# Reading an antibody interface with a PemK/MazF family toxin

The target is a bacterial PemK/MazF family toxin from a type II toxin-antitoxin system: MTNYKRGDIVIVSFVFSDESGVKQRPAVIISTDAYHRQRQEVIIQAVTSRTDRILTGDYLIRDWKQAKLVSPSVATGIIRTVKRDMIIRKLGTLSNYDLNEIEHKLISIIGLKRSVAK

The starting binder is an antibody Fv: VH: EVQLVQSGAEVKKPGASVKVSCKASGYTSNILVLHWVRQAPGQGLEWIGGILIKANKAVYRRKFQGRVTMTADTSTSTVYMELSSLRSEDTAVYYCARQSPYFALDVWGQGTLVTVSS VL: DVQVTQSPSSLSASVGDRVTITCRSSQSILSYPPVNSLSWYLHKPGKAPQLLIYEISNRASGVPDRFSGSGSGTDFTLTISSLQPEDFATYYCMQNRDSRVTFGQGTKVEIK

Backbone model:
């Protein structure tokens, strides 16, 4: 069993409905080990080298060299569930700082709120 | 220890179609992408297209777009390539090959000779 | 699309010679993501092509150490340090960026 974990940067084969058909793109694993143990899927955020437009939920990765990316990169707010067998291989892993920042953006993207108990 | 076994030689007339099969054996669950490559007499290797097996989705070289169809049957671990409107210049040996995680073609079928003659 | 061009188209050499084959791509192979999808193949008549080198410089399993690959960006080289009788064949470089494959035109290595 391939051991992907939260924060890993992987290459995934994506199917597009347009003229491009199939492309290989980087993504960050955001699902937990518990999720992976019970499923054939992983949950990912797409990663892009387009840094000139930062949309809601996007995060500019600070430590992209440590993560083995070739250029400044954005973890986009585009979330997908994909089959594990669509992952070609692992490239690297996000720094703890970047993973924490992505986690904060995820709360915003999916509209989660923390309860404040008094 | 993946092996790719292709269907036998074919002789066709111009204007006909040919369908070549490529059956995988061994650790077939590790085959994500399979490519078709041909070599005409006196020519080099020419890529025809590739198929993402689990999605049954293909990308074709532009010159073959409209005349080639690639399909996958995961229940039999077999991939097919069909080339229509055959011409004499389509006479070639046709190979299927597995894409490795490092984007190389590491396992090749034995080849299928397709002869197009009047 | 990324094109690759090999040089020379053919060469004559003797057993024991050092042989160098070059491959030039029209665009950088190292791109986003950082995948070095440049590989080299040996092809003999009547046999399937055989992978020699993947990711520019890594020898495939069972490939003798006289085969080496190098390069970066757009310029790549396959070197056979001491040619053996079984090495007379046609050699191809291949790029596989963005799900679209391109082969070089091939280099035929013939016995002198």
């Amino acid at each position: 069993m391939t051991n992907y974990k939260r924060g890993d940067i992987v290459i995934v084969s994506f199917v597009f409905s347009d003229e491009s058909g199939v492309k290989q793109r980087p993504a960050v694993i955001i699902s937990t080990d518990a999720y992976h143990r019970q499923r054939q899927e992983v949950i990912i955020q797409a990663v892009t080298s387009r840094t000139d437009r930062i949309l809601t939920g996007d995060y500019l990765i600070r430590d992209w060299k440590q993560a083995k990316l070739v250029s400044p990169s954005v973890a986009t707010g585009i979330i997908r569930t994909v089959k594990r067998d669509m992952i070609i291989r692992k490239l690297g892993t996000l720094s703890n700082y970047d993973l924490n920042e992505i986690e904060h953006k995820l709360i915003s993207i999916i509209g989660l709120k923390r309860s404040v108990a008094k | 220890e993946v092996q790719l076994v292709q269907s036998g030689a074919e002789v066709k007339k111009p204007g006909a179609s040919v369908k070549v099969s490529c059956k995988a054996s061994g650790y077939t669950s590790n085959i994500l992408v399979l490519h078709w490559v041909r070599q005409a007499p006196g020519q080099g290797l020419e890529w025809i297209g590739g198929i993402l097996i689990k999605a049954n989705k293909a990308v074709y070289r532009r010159k073959f777009q409209g005349r080639v169809t690639m399909t996958a049957d995961t229940s039999t671990s077999t991939v097919y390539m069909e080339l229509s409107s055959l011409r004499s210049e389509d006479t070639a040996v046709y190979y299927c090959a597995r894409q490795s995680p490092y984007f190389a073609l590491d396992v090749w079928g034995q080849g299928t000779l397709v002869t197009v003659s009047s | 699309d990324v094109q690759v061009t090999q040089s020379p188209s053919s060469l004559s050499a003797s057993v024991g010679d050092r042989v160098t084959i070059t491959c030039r791509s029209s665009q950088s192979i190292l791109s986003y993501p950082p995948v070095n999808s440049l590989s080299w193949y040996l092809h003999k008549p009547g046999k399937a092509p055989q992978l020699l080198i993947y990711e520019i410089s890594n020898r495939a399993s069972g490939v003798p150490d006289r085969f080496s690959g190098s390069g970066s960006g757009t310029d790549f080289t396959l070197t056979i340090s001491s040619l053996q009788p079984e090495d007379f064949a046609t050699y191809y470089c291949m790029q596989n960026r963005d799900s679209r494959v391109t082969f070089g035109q091939g280099t035929k290595v013939e016995i002198k």

The site is a set of target strands bearing hydrophobic I11, V15, V22 and I88 among polar S13, Q24 and R89. Helical D85 and M86 border it, as do loops containing S49 and V70.

All structures and binding effects here are computed, not measured in a laboratory. Numbering is sequential along each chain. Each variant is compared with the parent, the best design so far, and its edits carry forward only if it becomes the new parent.

## The light-chain loops

Does light-chain S99A help or hurt?

Prediction: It hurts. In the parent, this serine hydrogen-bonds to the backbone of target V22 and, through both side chain and backbone, to target Q24. Alanine has no hydroxyl, which probably matters in this parent, although the variant cannot be placed reliably on the target.

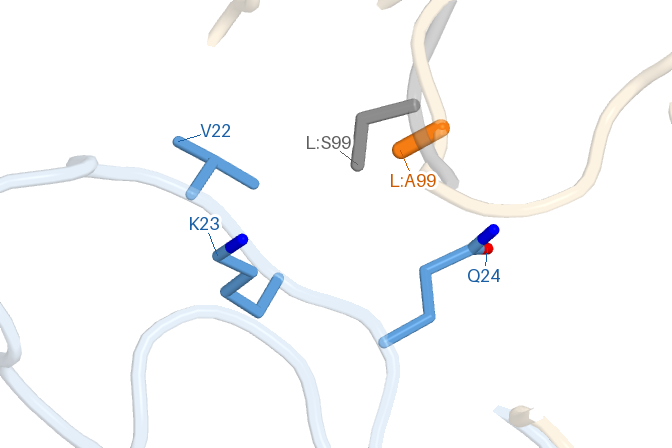
Light-chain S99A beside target V22, K23 and Q24, with the old side chain gray, the new one orange and the target's residues blue. Here and below, any dashes link polar atoms that lie close in one sampled model; a bond that most other predictions lack is treated as absent in the text.

Does light-chain P34Y + S99N make the binder less effective?

Prediction: Yes, far less effective. Light-chain P34 rests against hydrophobic target L69, V70 and L91. Tyrosine may crowd that patch or reshape the loop, while asparagine may misalign the serine's hydrogen bonds. No dependable pose emerges, and neither edit can be blamed alone.

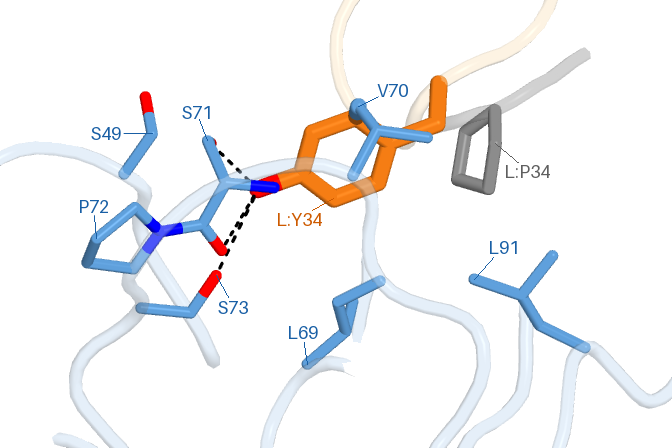
Light-chain P34Y with target S49, L69, V70 and L91.

How would you characterise the effect of heavy-chain K57R + light-chain Y32W?

Prediction: Neutral, with binding about the same. Arginine keeps the lysine's contact with target V15, reaches V22 and hydrogen-bonds to the F16 backbone. Tryptophan covers target P26, V47, T48 and S49 as tyrosine does and adds R25, but gives up the hydrogen bond to the T48 backbone. Light-chain P34 also leaves target L69. Gains and losses may cancel, and the parent stays.

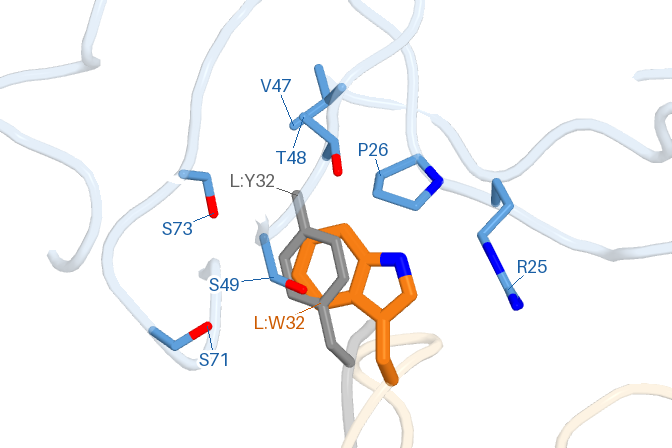
Light-chain Y32W among target R25, P26, V47, T48 and S49.

Is heavy-chain P101M + light-chain Y32S + light-chain S99Y expected to increase affinity?

Prediction: No, a decrease is expected. Methionine meets target R89 more fully than proline does. The new tyrosine lies along target V22, K23 and Q24 and hydrogen-bonds to S13, replacing the serine's bonds to V22 and Q24. Small light-chain S32, however, only grazes target S49, and heavy-chain L32 leaves target M86. The lost packing may outweigh the gains.

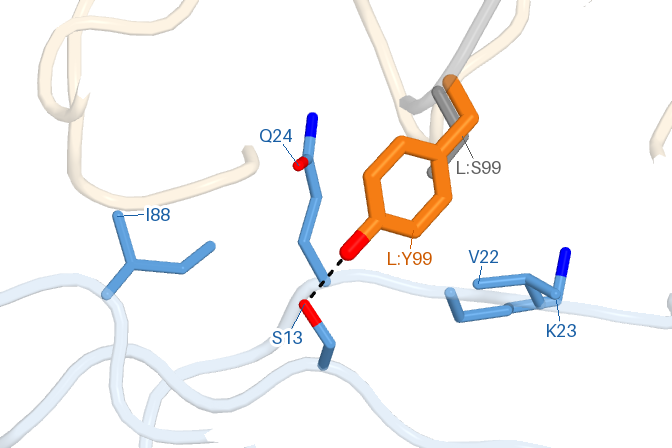
Light-chain S99Y near target S13, V22, K23 and Q24.

## The heavy-chain loops

Is binding increased, decreased or unchanged by heavy-chain Y102R?

Prediction: Greatly decreased. The tyrosine lies against target R89, and an aromatic ring is a good partner for arginine's flat, positive end. The edit probably swaps that pairing for repulsion between like charges, though there is no trustworthy structure to confirm it.

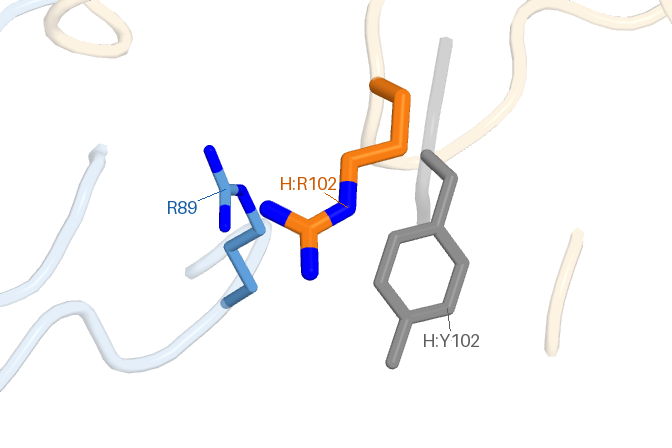
Heavy-chain Y102R next to target R89.

Does heavy-chain K54Y help or hurt?

Prediction: It hurts. The lysine touches target D85 and forms a salt bridge with it. The variant's placement is uncertain, but neutral tyrosine cannot supply that charge pairing, which is the likely cost.

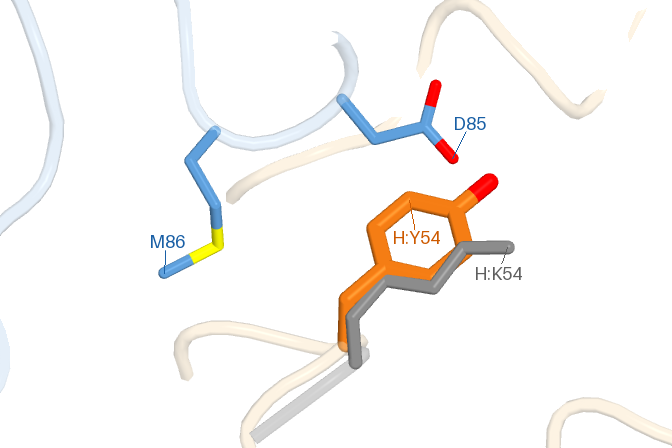
Heavy-chain K54Y beside target D85 and M86.

Does heavy-chain L52N + A55D + F103Y render the binder less effective?

Prediction: Yes, by a wide margin. In the parent, the leucine contacts target S13, V22 and M86, the alanine skims V15 and M86, and the phenylalanine meets I11, Q24 and I88. Each edit brings polarity to a largely greasy surface, where shedding water from polar groups is probably costly. The variant finds no convincing pose, and the edits' shares remain unknown.

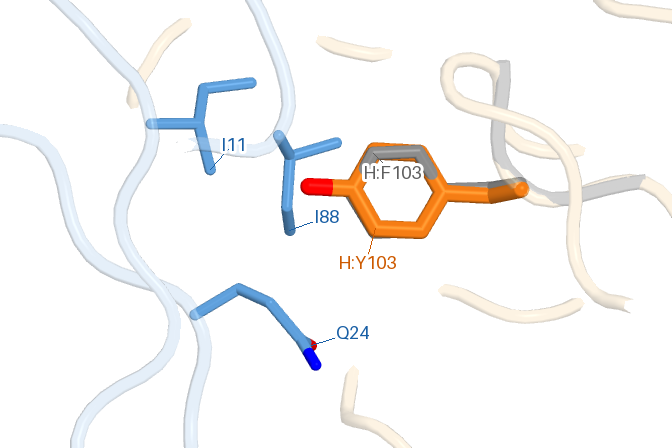
Heavy-chain F103Y near target I11, Q24 and I88, with the variant laid onto the parent's pose.

How would you characterise the effect of heavy-chain V33F + A55M?

Prediction: Favourable, as binding improves. The valine has no lasting target contact, whereas phenylalanine reaches target V22. Methionine settles onto target V15 and M86, which alanine hardly reaches. Larger nonpolar side chains plausibly fill space over the hydrophobic patch, even though heavy-chain K54 loses its packing against target D85. The pair shares the credit, and this variant becomes the parent.

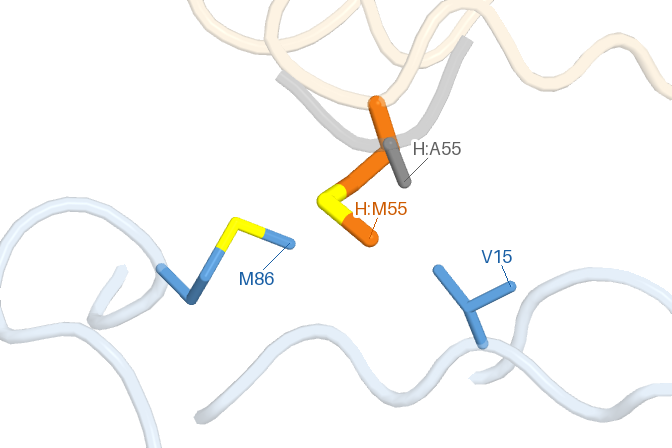
Heavy-chain A55M with target V15 and M86.

Is heavy-chain P101L expected to increase affinity?

Prediction: No, affinity is expected to fall. In the current parent, the proline sits against target R89 and hydrogen-bonds to it through the backbone. Leucine keeps the bond but moves its packing to target I88. New hydrogen bonds from light-chain S31 and R100 to target S49 and E19, respectively, do not compensate. Proline's rigidity may help hold this loop in shape.

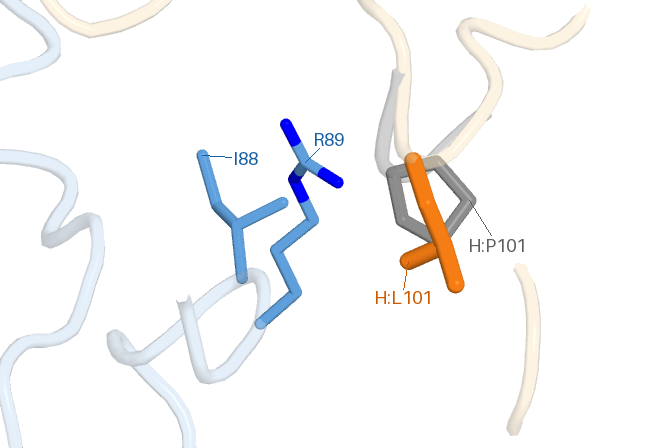
Heavy-chain P101L beside target I88 and R89.

## CDR-H3 and CDR-L1 together

Does heavy-chain P101Q + light-chain Y32E + light-chain V35E leave binding increased, decreased or unchanged?

Prediction: Decreased. The binder adopts a different pose. Glutamine abandons the proline's hold on target R89, contacts L69, V70 and L91, and hydrogen-bonds to the K68 and V70 backbones. Light-chain E35 bonds to target T48 and S49, where valine only brushes I11 and R89. Light-chain Y32 is already marginal in this parent, just grazing target R25, and glutamate is similarly detached. New hydrogen bonds need not mean a better fit when the whole binder moves.

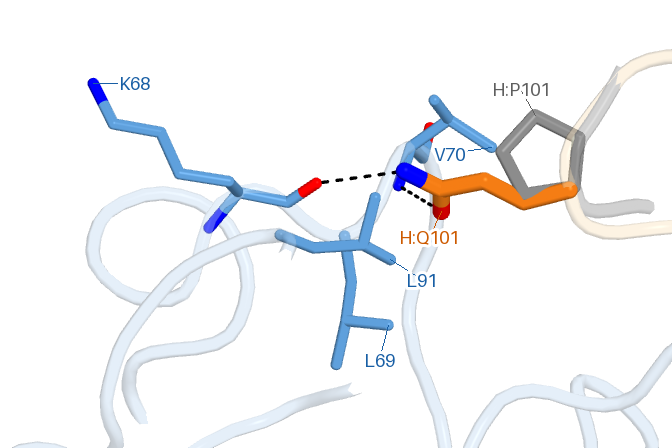
Heavy-chain P101Q with target K68, L69, V70 and L91, with the parent laid onto the new pose.

Does heavy-chain F103M + light-chain Y32Q + light-chain P34Y help or hurt?

Prediction: It hurts. The pose shifts, and methionine keeps target Q24 but loses the phenylalanine's contacts with I11 and I88. Light-chain Y34 stays on target P26 while trading L91 for R25, and light-chain Q32 remains peripheral. Reduced hydrophobic contact is a plausible cause, though no single edit is isolated.

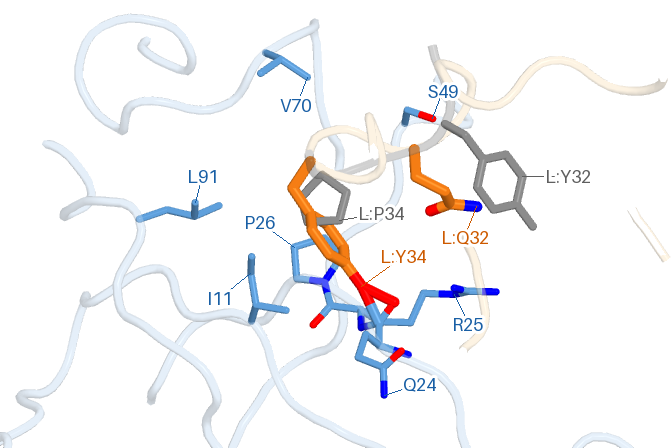
Light-chain P34Y and Y32Q around target R25, P26, V70 and L91.

## The strand surface and its rim

Does heavy-chain L32V + heavy-chain F33T + light-chain E55Q make the binder less effective?

Prediction: Yes, much less effective. Valine shortens a leucine that only just reaches target S13, D85, M86 and I88. Threonine removes the ring lying on target V22, and glutamine removes the charge that pairs with target R89. Any of these could contribute, and the variant has no reliable pose to examine.

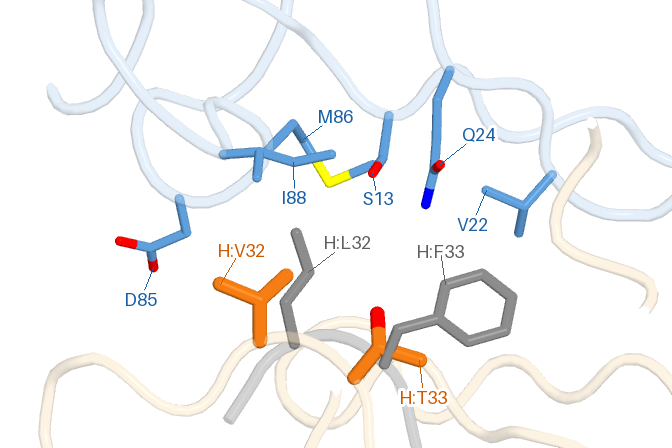
Heavy-chain L32V and F33T near target S13, V22, M86 and I88.

How would you characterise the effect of heavy-chain L52M?

Prediction: Neutral, with binding essentially unaltered. Methionine keeps the leucine's contacts with target S13 and M86 and exchanges V22 for V15. Nearby, heavy-chain L32 and K54 gain packing on target I88 and D85, respectively, while heavy-chain M55 loses target M86. Either hydrophobic side chain seems to serve, and the parent keeps leucine.

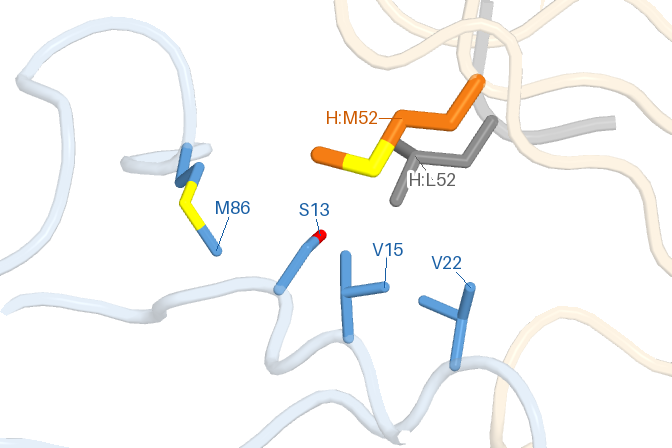
Heavy-chain L52M among target S13, V15, V22 and M86.

Is heavy-chain V59F + light-chain P33S + light-chain S99A expected to increase affinity?

Prediction: Yes, an increase is expected. Phenylalanine takes over the valine's contact with target V22. Light-chain S33 meets target R25 and makes a backbone hydrogen bond to S49, whereas proline, which lacks a backbone NH, only skirts the surface. Alanine gives up the hydrogen bonds to target Q24, but heavy-chain Q99 now supplies one. That may explain why light-chain S99A, harmful alone in the starting design, is tolerated here. Heavy-chain F103 loses target I88 and light-chain P34 loses target L91, yet the combination becomes the parent, with no edit individually credited.

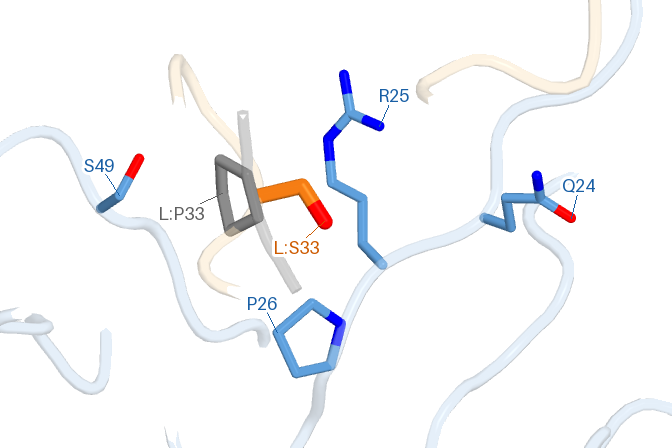
Light-chain P33S with target Q24, R25, P26 and S49.

Is binding increased, decreased or unchanged by heavy-chain F103L?

Prediction: Increased. In this parent the phenylalanine contacts target I11 and Q24. Leucine sits against target I88 instead, and light-chain V35 closes onto target I11 and P26. The smaller, branched side chain may let the neighbouring loop settle while keeping the spot hydrophobic. This variant becomes the parent.

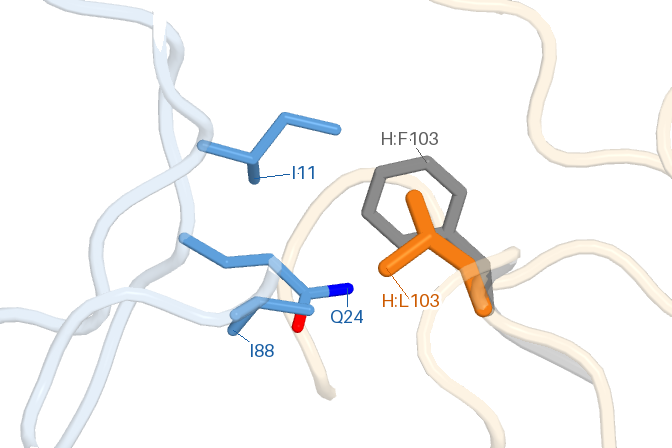
Heavy-chain F103L beside target I11, Q24 and I88.

Does heavy-chain F33W + light-chain A99L help or hurt?

Prediction: It hurts. The phenylalanine now spans target S13, V22 and I88. Tryptophan keeps V22 and hydrogen-bonds to S13 but loses I88, while leucine adds target V22 to the alanine's contact with Q24. Heavy-chain F59 gains target G21, but heavy-chain L52 and K57 lose target V22 and V15, respectively. The added bulk may push these neighbours away.

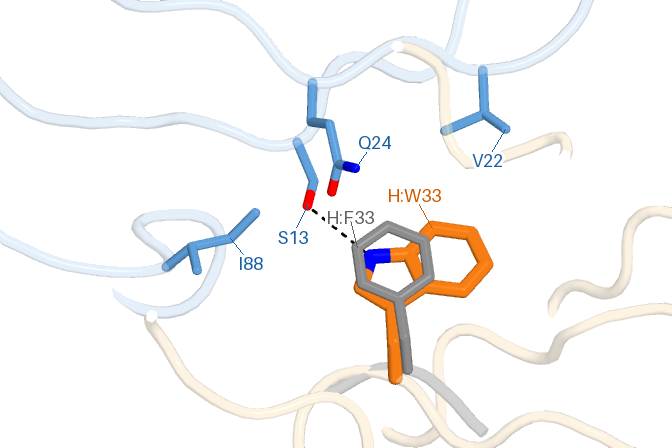
Heavy-chain F33W near target S13, V22, Q24 and I88.

## The whole interface

The best design overall, predicted to bind far better than the start, carries heavy-chain V33F + A55M + V59F + F103L and light-chain P33S + S99A. Its interface is modelled with confidence.

Final sequence: VH: EVQLVQSGAEVKKPGASVKVSCKASGYTSNILFLHWVRQAPGQGLEWIGGILIKMNKAFYRRKFQGRVTMTADTSTSTVYMELSSLRSEDTAVYYCARQSPYLALDVWGQGTLVTVSS VL: DVQVTQSPSSLSASVGDRVTITCRSSQSILSYSPVNSLSWYLHKPGKAPQLLIYEISNRASGVPDRFSGSGSGTDFTLTISSLQPEDFATYYCMQNRDARVTFGQGTKVEIK

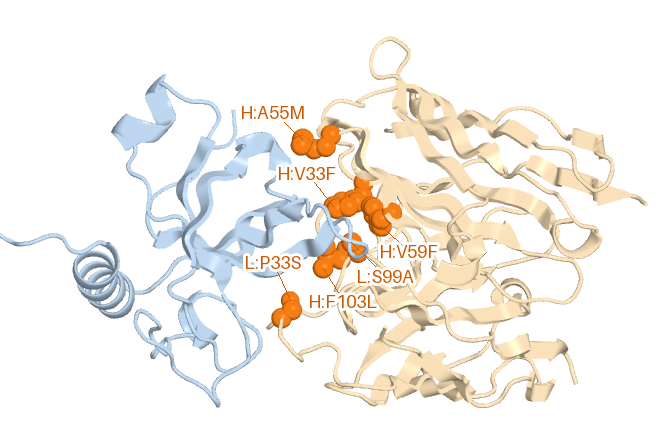
The final complex, with the target pale blue, the binder pale orange and side chains that differ from the start as orange spheres.

The predictions favour hydrophobic cover over target V15, V22, M86 and I88, supplied by heavy-chain L32, F33, L52, M55, F59 and L103. Fit appears to matter more than size: leucine outperforms phenylalanine at heavy-chain 103, and leucine or methionine serves at heavy-chain 52.

Around that patch, they favour positive heavy-chain K54 opposite target D85, and aromatic heavy-chain Y102, rigid heavy-chain P101 and acidic light-chain E55 around target R89. Target Q24 keeps hydrogen-bond partners in heavy-chain Q99 and light-chain N96, while the backbone of light-chain L30, Y32 and S33 engages target S49.

The predictions disfavour a positive charge at heavy-chain 102, replacing the proline at heavy-chain 101, and removing a partner of target D85 or Q24 without a substitute. Less certainly, since the evidence comes from combined edits, they also disfavour polar side chains over the hydrophobic patch and extra bulk at heavy-chain 33 and light-chain 99 beyond that of the final design.